Designing a minibinder against a DUF3830 family protein

The target is a DUF3830 family protein from Pseudomonadota: MPSSEILIFDAPSVGKSFRAKLLAQDNPDVVEQVLAQLPLQSVLGHVVISGEAIWMPTRIVHLGRSNMVQRHPGAVYLYAPGQTICLTYGKITESANVNKFAEVFEEDLPILQELGEIVYEHTVALPRRTVIEINVRRA

The starting minibinder is: MTLRELTREFQDLYNQDPKNFSDNLKEAIVVAKQYMRSGDEKDKEKLVKLLEKHIKAMKKIIASQ

Predicted complex (target, then binder):
Amino acid sequence: MPSSEILIFDAPSVGKSFRAKLLAQDNPDVVEQVLAQLPLQSVLGHVVISGEAIWMPTRIVHLGRSNMVQRHPGAVYLYAPGQTICLTYGKITESANVNKFAEVFEEDLPILQELGEIVYEHTVALPRRTVIEINVRRA
Amino acid sequence: MTLRELTREFQDLYNQDPKNFSDNLKEAIVVAKQYMRSGDEKDKEKLVKLLEKHIKAMKKIIASQ
């Protein structure tokens, strides 16, 4: 496996960028598939009821259950039914385990939370929704 | 209360007894998805009213325990 263990998530339209550590030991299969799809350009959505999390559509197809853990702020996981990468930044309503493949650096959690609040406002709270682009790359 | 405030209060009540409130969550998800597909203010109002109803009912159940 390549030595870089860090992803950069960048939402340039709102000036937010943050880092996550790849969990190559705990979830080698999903990490490999994520790395194969980088650089990734996508758009951000927000969960309405089941937690404080943002999501981005991907082309990743993974039906396995590699590292199924409880969500927590900073968890980065693959949601296979939606074919999305999701990031939890706050309250958790759903107790189902998730296929976690990365962890947002603790010092970057406030940036993720700020991004989450912006995405909620632009995609859930306001009736006129706007697109917030996200880029994901290897550090 | 805003939709954000209602959602947070619903989350807090749900998390106190997830087994007991699974139907409330399922219904809220259906209505939330309807709003997210349409972007219509009427669907947002429907979600707000559903959450207010669920919060009131859930508080009553928790208080009876």

All structures and binding effects here are computed predictions, not measurements.

Relative to the starting design, which is the first parent, T7Q/A32E is predicted to bind worse. Binder T7 rests against target I49, whereas Q7 lies against V48 and hydrogen-bonds to the backbone of V48 and G51. Binder E32 keeps the alanine's contact with target V48 and I49 and adds hydrogen bonds to their backbone. Meanwhile, binder Q11 loses its bond to I49 and binder M36 leaves V48. Such losses may outweigh the gains, though neither swap can be blamed alone.

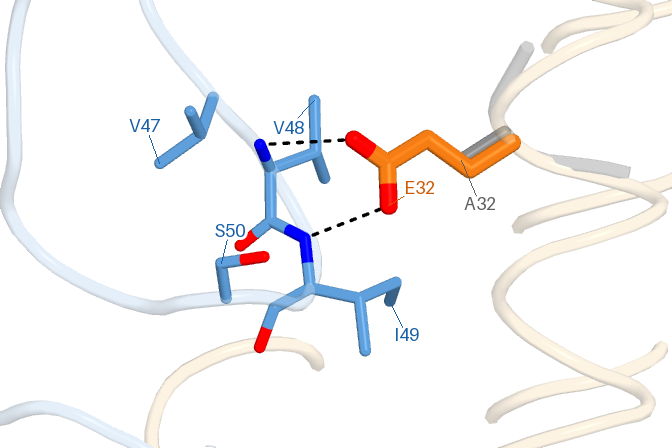
A32E beside target V48 and I49, with the old side chain in gray, the new one in orange and target residues in blue. The close-ups each come from a single predicted structure, whose polar contacts are dashed; some don't hold up in repeat predictions, and the text doesn't count them.

Next to the parent, the Y14L/E41D mutant is expected to bind the target worse. Binder position 14, on helix 1, contacts target T93 as either tyrosine or leucine, and position 41, on helix 3, only grazes target P127 with either acid. The contacts do not explain the loss, and the starting design remains the parent.

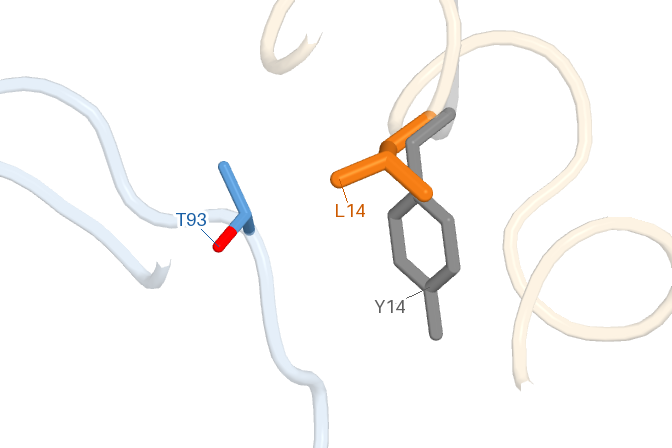
Y14L beside target T93.

If I29K/A32E is engineered into the binder, the target is predicted to find it a tighter partner. On helix 2, K29 lies against target I49 as the isoleucine did, and E32 again hydrogen-bonds to the backbone of target V48 and I49. Binder Y14 and N15 also pick up contacts with target E94. A carboxylate suits exposed backbone NH groups in a loop, but E32 also appears in the weaker T7Q/A32E, so the accompanying swap seems to matter. Both swaps pass into the new parent.

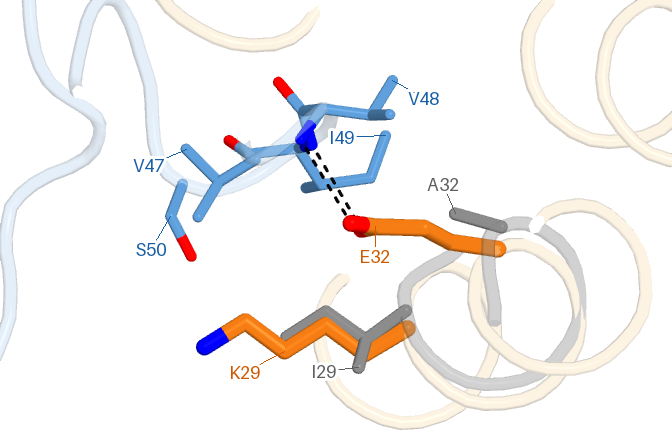
I29K and A32E along the target stretch from V47 to S50.

When you put R4A/R8K into the binder, predicted affinity for the target falls sharply. In the parent, binder R4 forms salt bridges with target E52 and E117, hydrogen-bonds to Y89 and leans on Y120, while binder R8, a turn along helix 1, also pairs with E52. The mutant cannot be placed reliably on the target, so its contacts are unknown. Alanine removes a charge and lysine offers fewer hydrogen-bond donors than arginine, which plausibly undermines recognition of this acidic patch. The parent is retained.

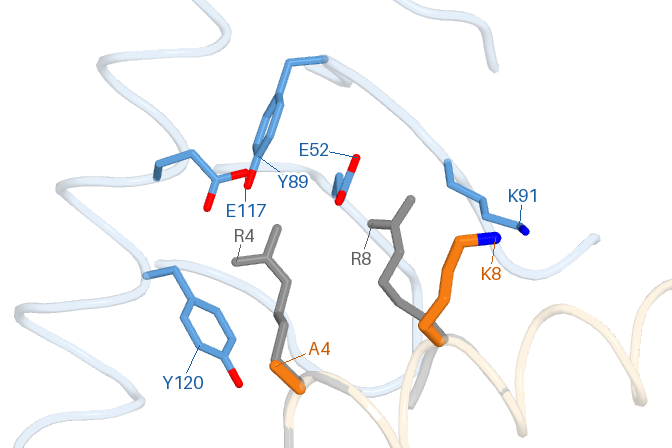
R4A/R8K overlaid on the parent's pose, near target E52, Y89, E117 and Y120.

In the presence of Y14F/K26Q, modeled binding appears essentially unaffected. Binder F14 touches target T93 and E94 just as the tyrosine does, suggesting that the hydroxyl is dispensable. Binder position 26, on helix 2, has no lasting contact with the target in either form. Neither swap is carried forward.

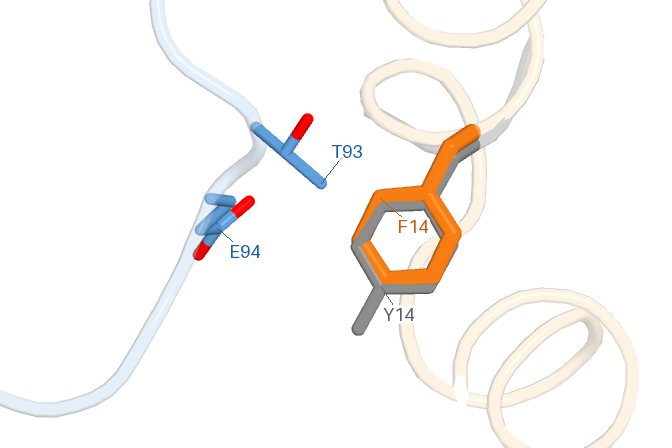
Y14F beside target T93 and E94.

Relative to the parent, L25K is predicted to bind better. The leucine on helix 2 simply rests on target T93. The lysine lies against target I49, hydrogen-bonds to the T93 backbone and forms a salt bridge with E94. Helix 1 contacts also shift, with binder T7 now bonding to target Y120 and binder Q11 to the backbone of target V48. Lysine probably suits the site because it offers both a nonpolar stem and a charged tip. This mutant becomes the parent.

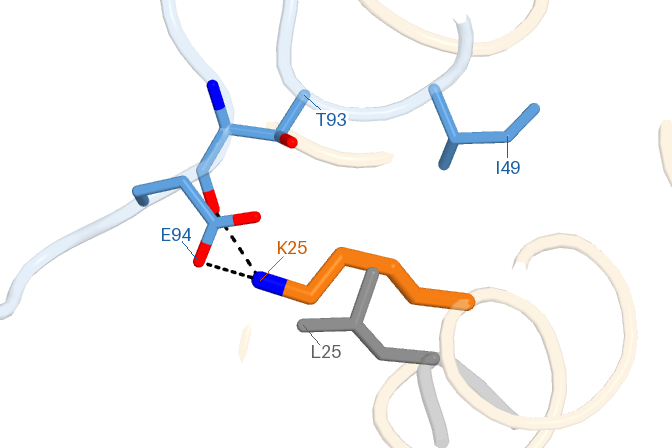
L25K among target I49, T93 and E94.

Next to the parent, the Q11L/A28Y mutant is computed to bind much worse. Binder L11 touches target G51, K91 and I92 but cannot replace the glutamine's hydrogen bond to the V48 backbone. Binder Y28 meets target I49, as the much smaller alanine did. Elsewhere, the salt bridge from binder R4 to target E52 disappears. Lost polarity, added bulk or both could be responsible, and the swaps are discarded.

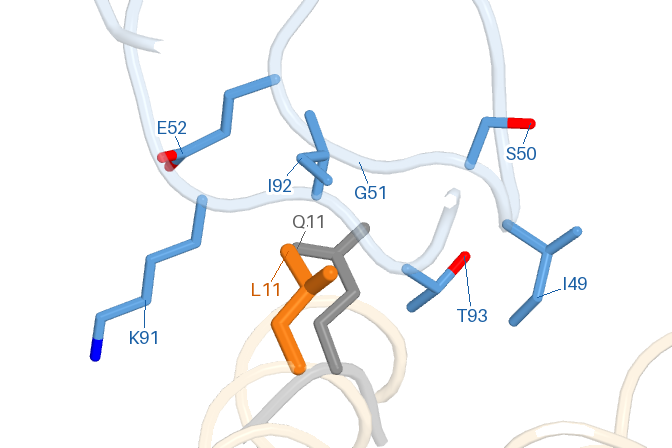
Q11L between target segments I49 to E52 and K91 to T93.

If R4E/Q11L is engineered into the binder, the target is expected to find it a far looser partner. No dependable bound arrangement emerges. Judging from the parent, binder E4 would bring a negative charge toward target E52 and E117, where arginine forms salt bridges, and binder L11 would again forfeit the bond to the target backbone. Repulsion is a likely contributor, though it is not isolated here. The parent stands.

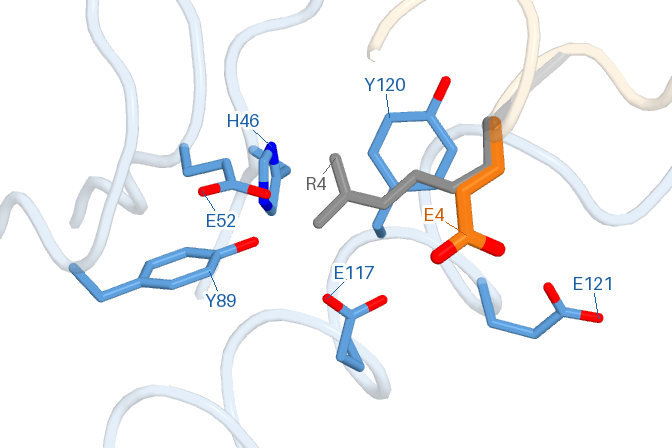
R4E overlaid on the parent's pose, near target E52, Y89, E117 and Y120.

When you put R8F/E32D into the binder, computed affinity drops steeply. Binder F8 spreads over target G51, E52, K91 and T93, but the arginine's salt bridges to E52 and E117 are gone. Binder D32 still touches target I49, yet lacks the glutamate's hydrogen bonds to the V48 and I49 backbone, perhaps because it is a methylene shorter. The added aromatic contact apparently cannot repay these polar losses, and neither swap is kept.

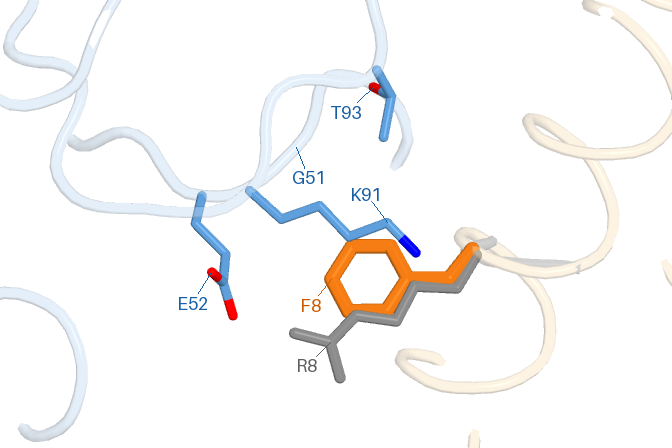
R8F near target G51, E52, K91 and T93, with the parent overlaid on the mutant's pose.

In the presence of L47V, predicted binding appears greatly diminished. Binder L47, on helix 3, only brushes target V48, and valine likewise just skims V48 and I49, so direct contacts hardly explain so large an effect. Farther off, binder T7 and Q11 lose their hydrogen bonds to the target and binder F10 leaves target I49. The shorter, beta-branched valine may alter how the binder's helices sit together. The parent keeps leucine.

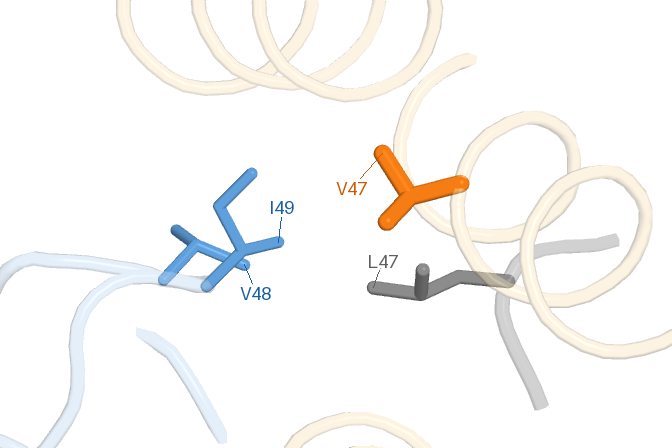
L47V near target V48 and I49.

Relative to the parent, D12Y/K25Q is predicted to bind far worse. Binder D12 pairs with target K91, whereas tyrosine finds no stable contact. Binder Q25 hydrogen-bonds to target T93 but gives up the lysine's salt bridge to E94 and its contact with I49. Each swap removes a charge complementary to the same target loop, which probably accounts for their joint cost. Both are dropped.

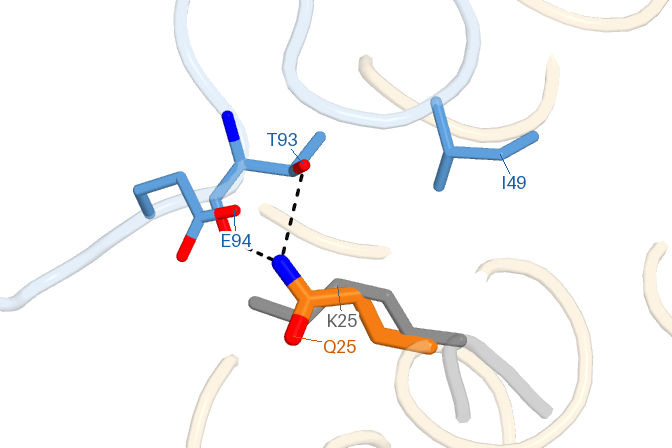
K25Q among target I49, T93 and E94.

Next to the parent, the L3I/R4E mutant is modeled as binding much worse. Binder I3 settles against target V48 and V124, where leucine had only glancing contact with Y120 and V124. Binder E4 stays on target Y120 but loses the arginine's links to E52, E117 and Y89, and binder R8 loses its salt bridges too. Every mutant that replaces R4 fares badly, which points to a need for its positive charge, although none changes it alone. The parent is unchanged.

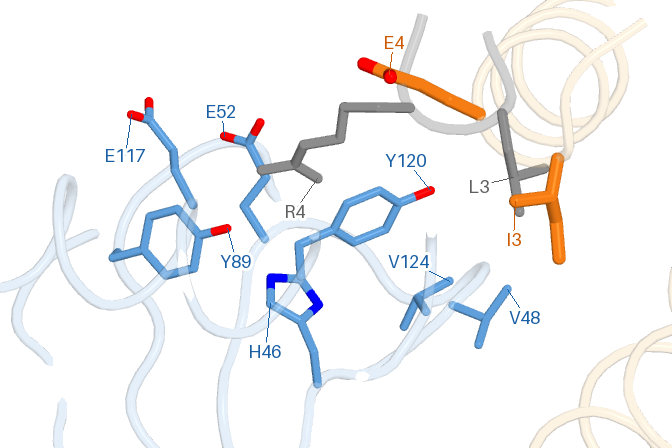
L3I and R4E near target V48, E52, E117, Y120 and V124.

If N15L/L47F is engineered into the binder, the target is predicted to find it a tighter partner. Binder L15 trades the asparagine's hydrogen bond to the backbone of target I92 for packing against K91 and T93. Binder F47 reaches target V48 and I49, a nonpolar patch that leucine scarcely met. Binder K29 gains a hydrogen bond to target S50, while binder E32 loses its bond to V48. Fuller nonpolar contact is a plausible source of the gain, and the swaps enter the parent together.

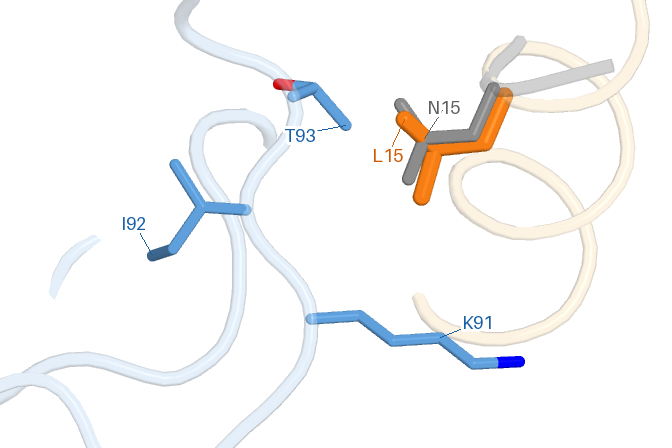
N15L beside target K91, I92 and T93.

When you put D12E/K25N into the binder, expected affinity falls a long way. Binder E12 keeps the aspartate's charge but not its salt bridge, making only faint contact with target K91. Binder N25, short and neutral, loses the lysine's links to target T93 and E94 and merely grazes I49. Side-chain length seems to matter along this loop as well as charge. Neither swap is adopted.

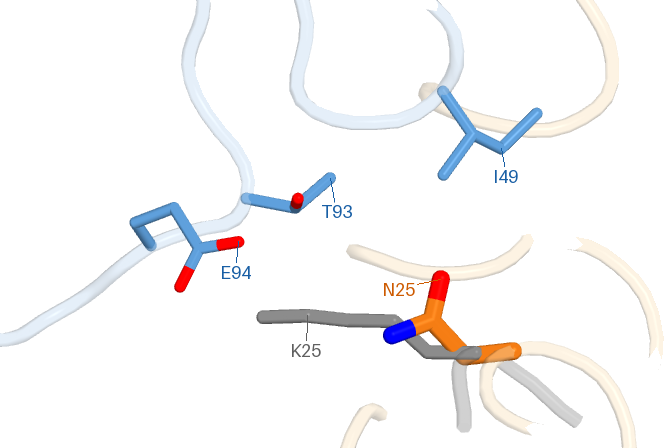
K25N near target I49, T93 and E94.

In the presence of E32M/K44V, computed binding appears diminished. Binder M32 preserves the packing against target V48 and I49 but not the glutamate's hydrogen bond to the I49 backbone. On helix 3, K44 bonds to the backbone of target A125, whereas valine makes no persistent contact. Either lost bond may contribute, and the parent stays as it is.

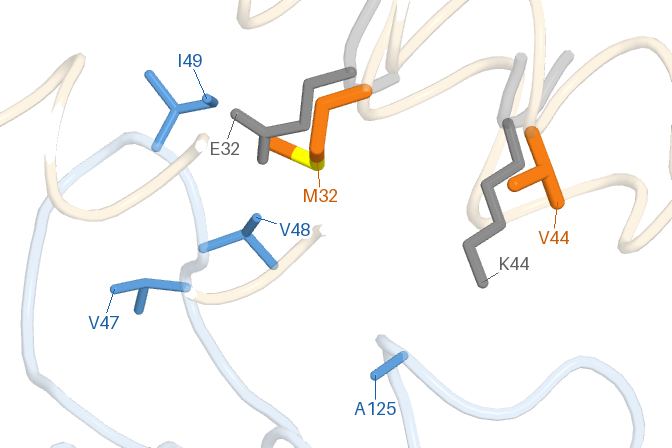
E32M and K44V with target V48, I49 and A125.

Relative to the parent, A28Y/F47L is predicted to bind far worse. Returning binder position 47 to leucine removes its contact with target V48 and I49, while binder Y28 takes the alanine's place against I49. As in Q11L/A28Y, binder R4 loses its salt bridge to target E52, hinting that bulk at position 28 disturbs the fit at a distance. The two effects cannot be separated, and the mutant is set aside.

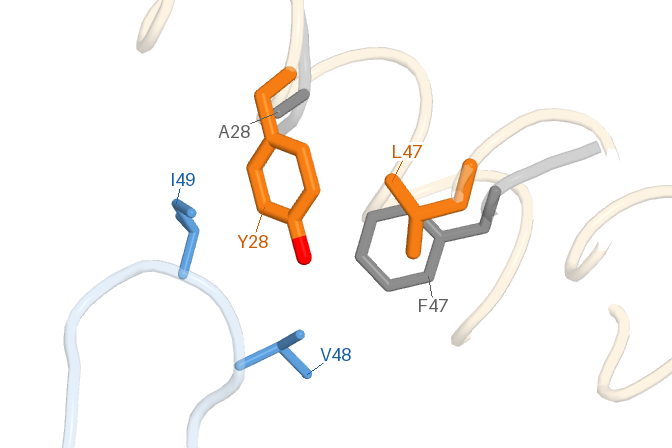
A28Y and F47L beside target V48 and I49.

The best design overall carries N15L/L25K/I29K/A32E/L47F, has a confidently modeled interface, and is predicted to bind far better than the starting design. Its sequence is: MTLRELTREFQDLYLQDPKNFSDNKKEAKVVEKQYMRSGDEKDKEKFVKLLEKHIKAMKKIIASQ

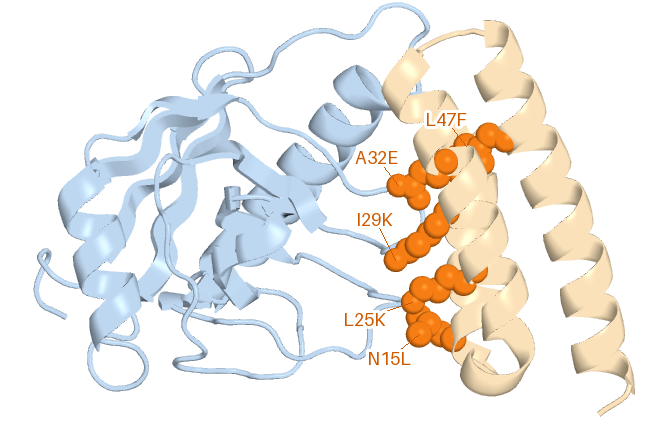
The final complex, with the target in pale blue, the binder in pale orange and side chains that differ from the start as orange spheres.

The predictions favor a binder that matches the target's charges. Arginines at binder positions 4 and 8 meet target E52 and E117, with R4 also engaging Y89 and Y120. Along the target loop from K91 to E94, the favored binder offers aspartate at 12 for K91, lysine at 25 for E94, an aromatic ring at 14 and, in company with F47, leucine at 15.

Around target V48 and I49, the predictions favor nonpolar packing combined with hydrogen bonds to the backbone. Binder F10, a small A28, the stem of K29, M36 and F47 supply the packing, and Q11 and E32 supply the bonds. Binder Y35, M36 and K44 extend the interface to target V124, A125 and R129. The changes to avoid, mostly inferred from paired swaps, are replacing the arginines, shortening or neutralizing K25 and E32, altering D12, making position 11 nonpolar, crowding position 28 and shrinking position 47.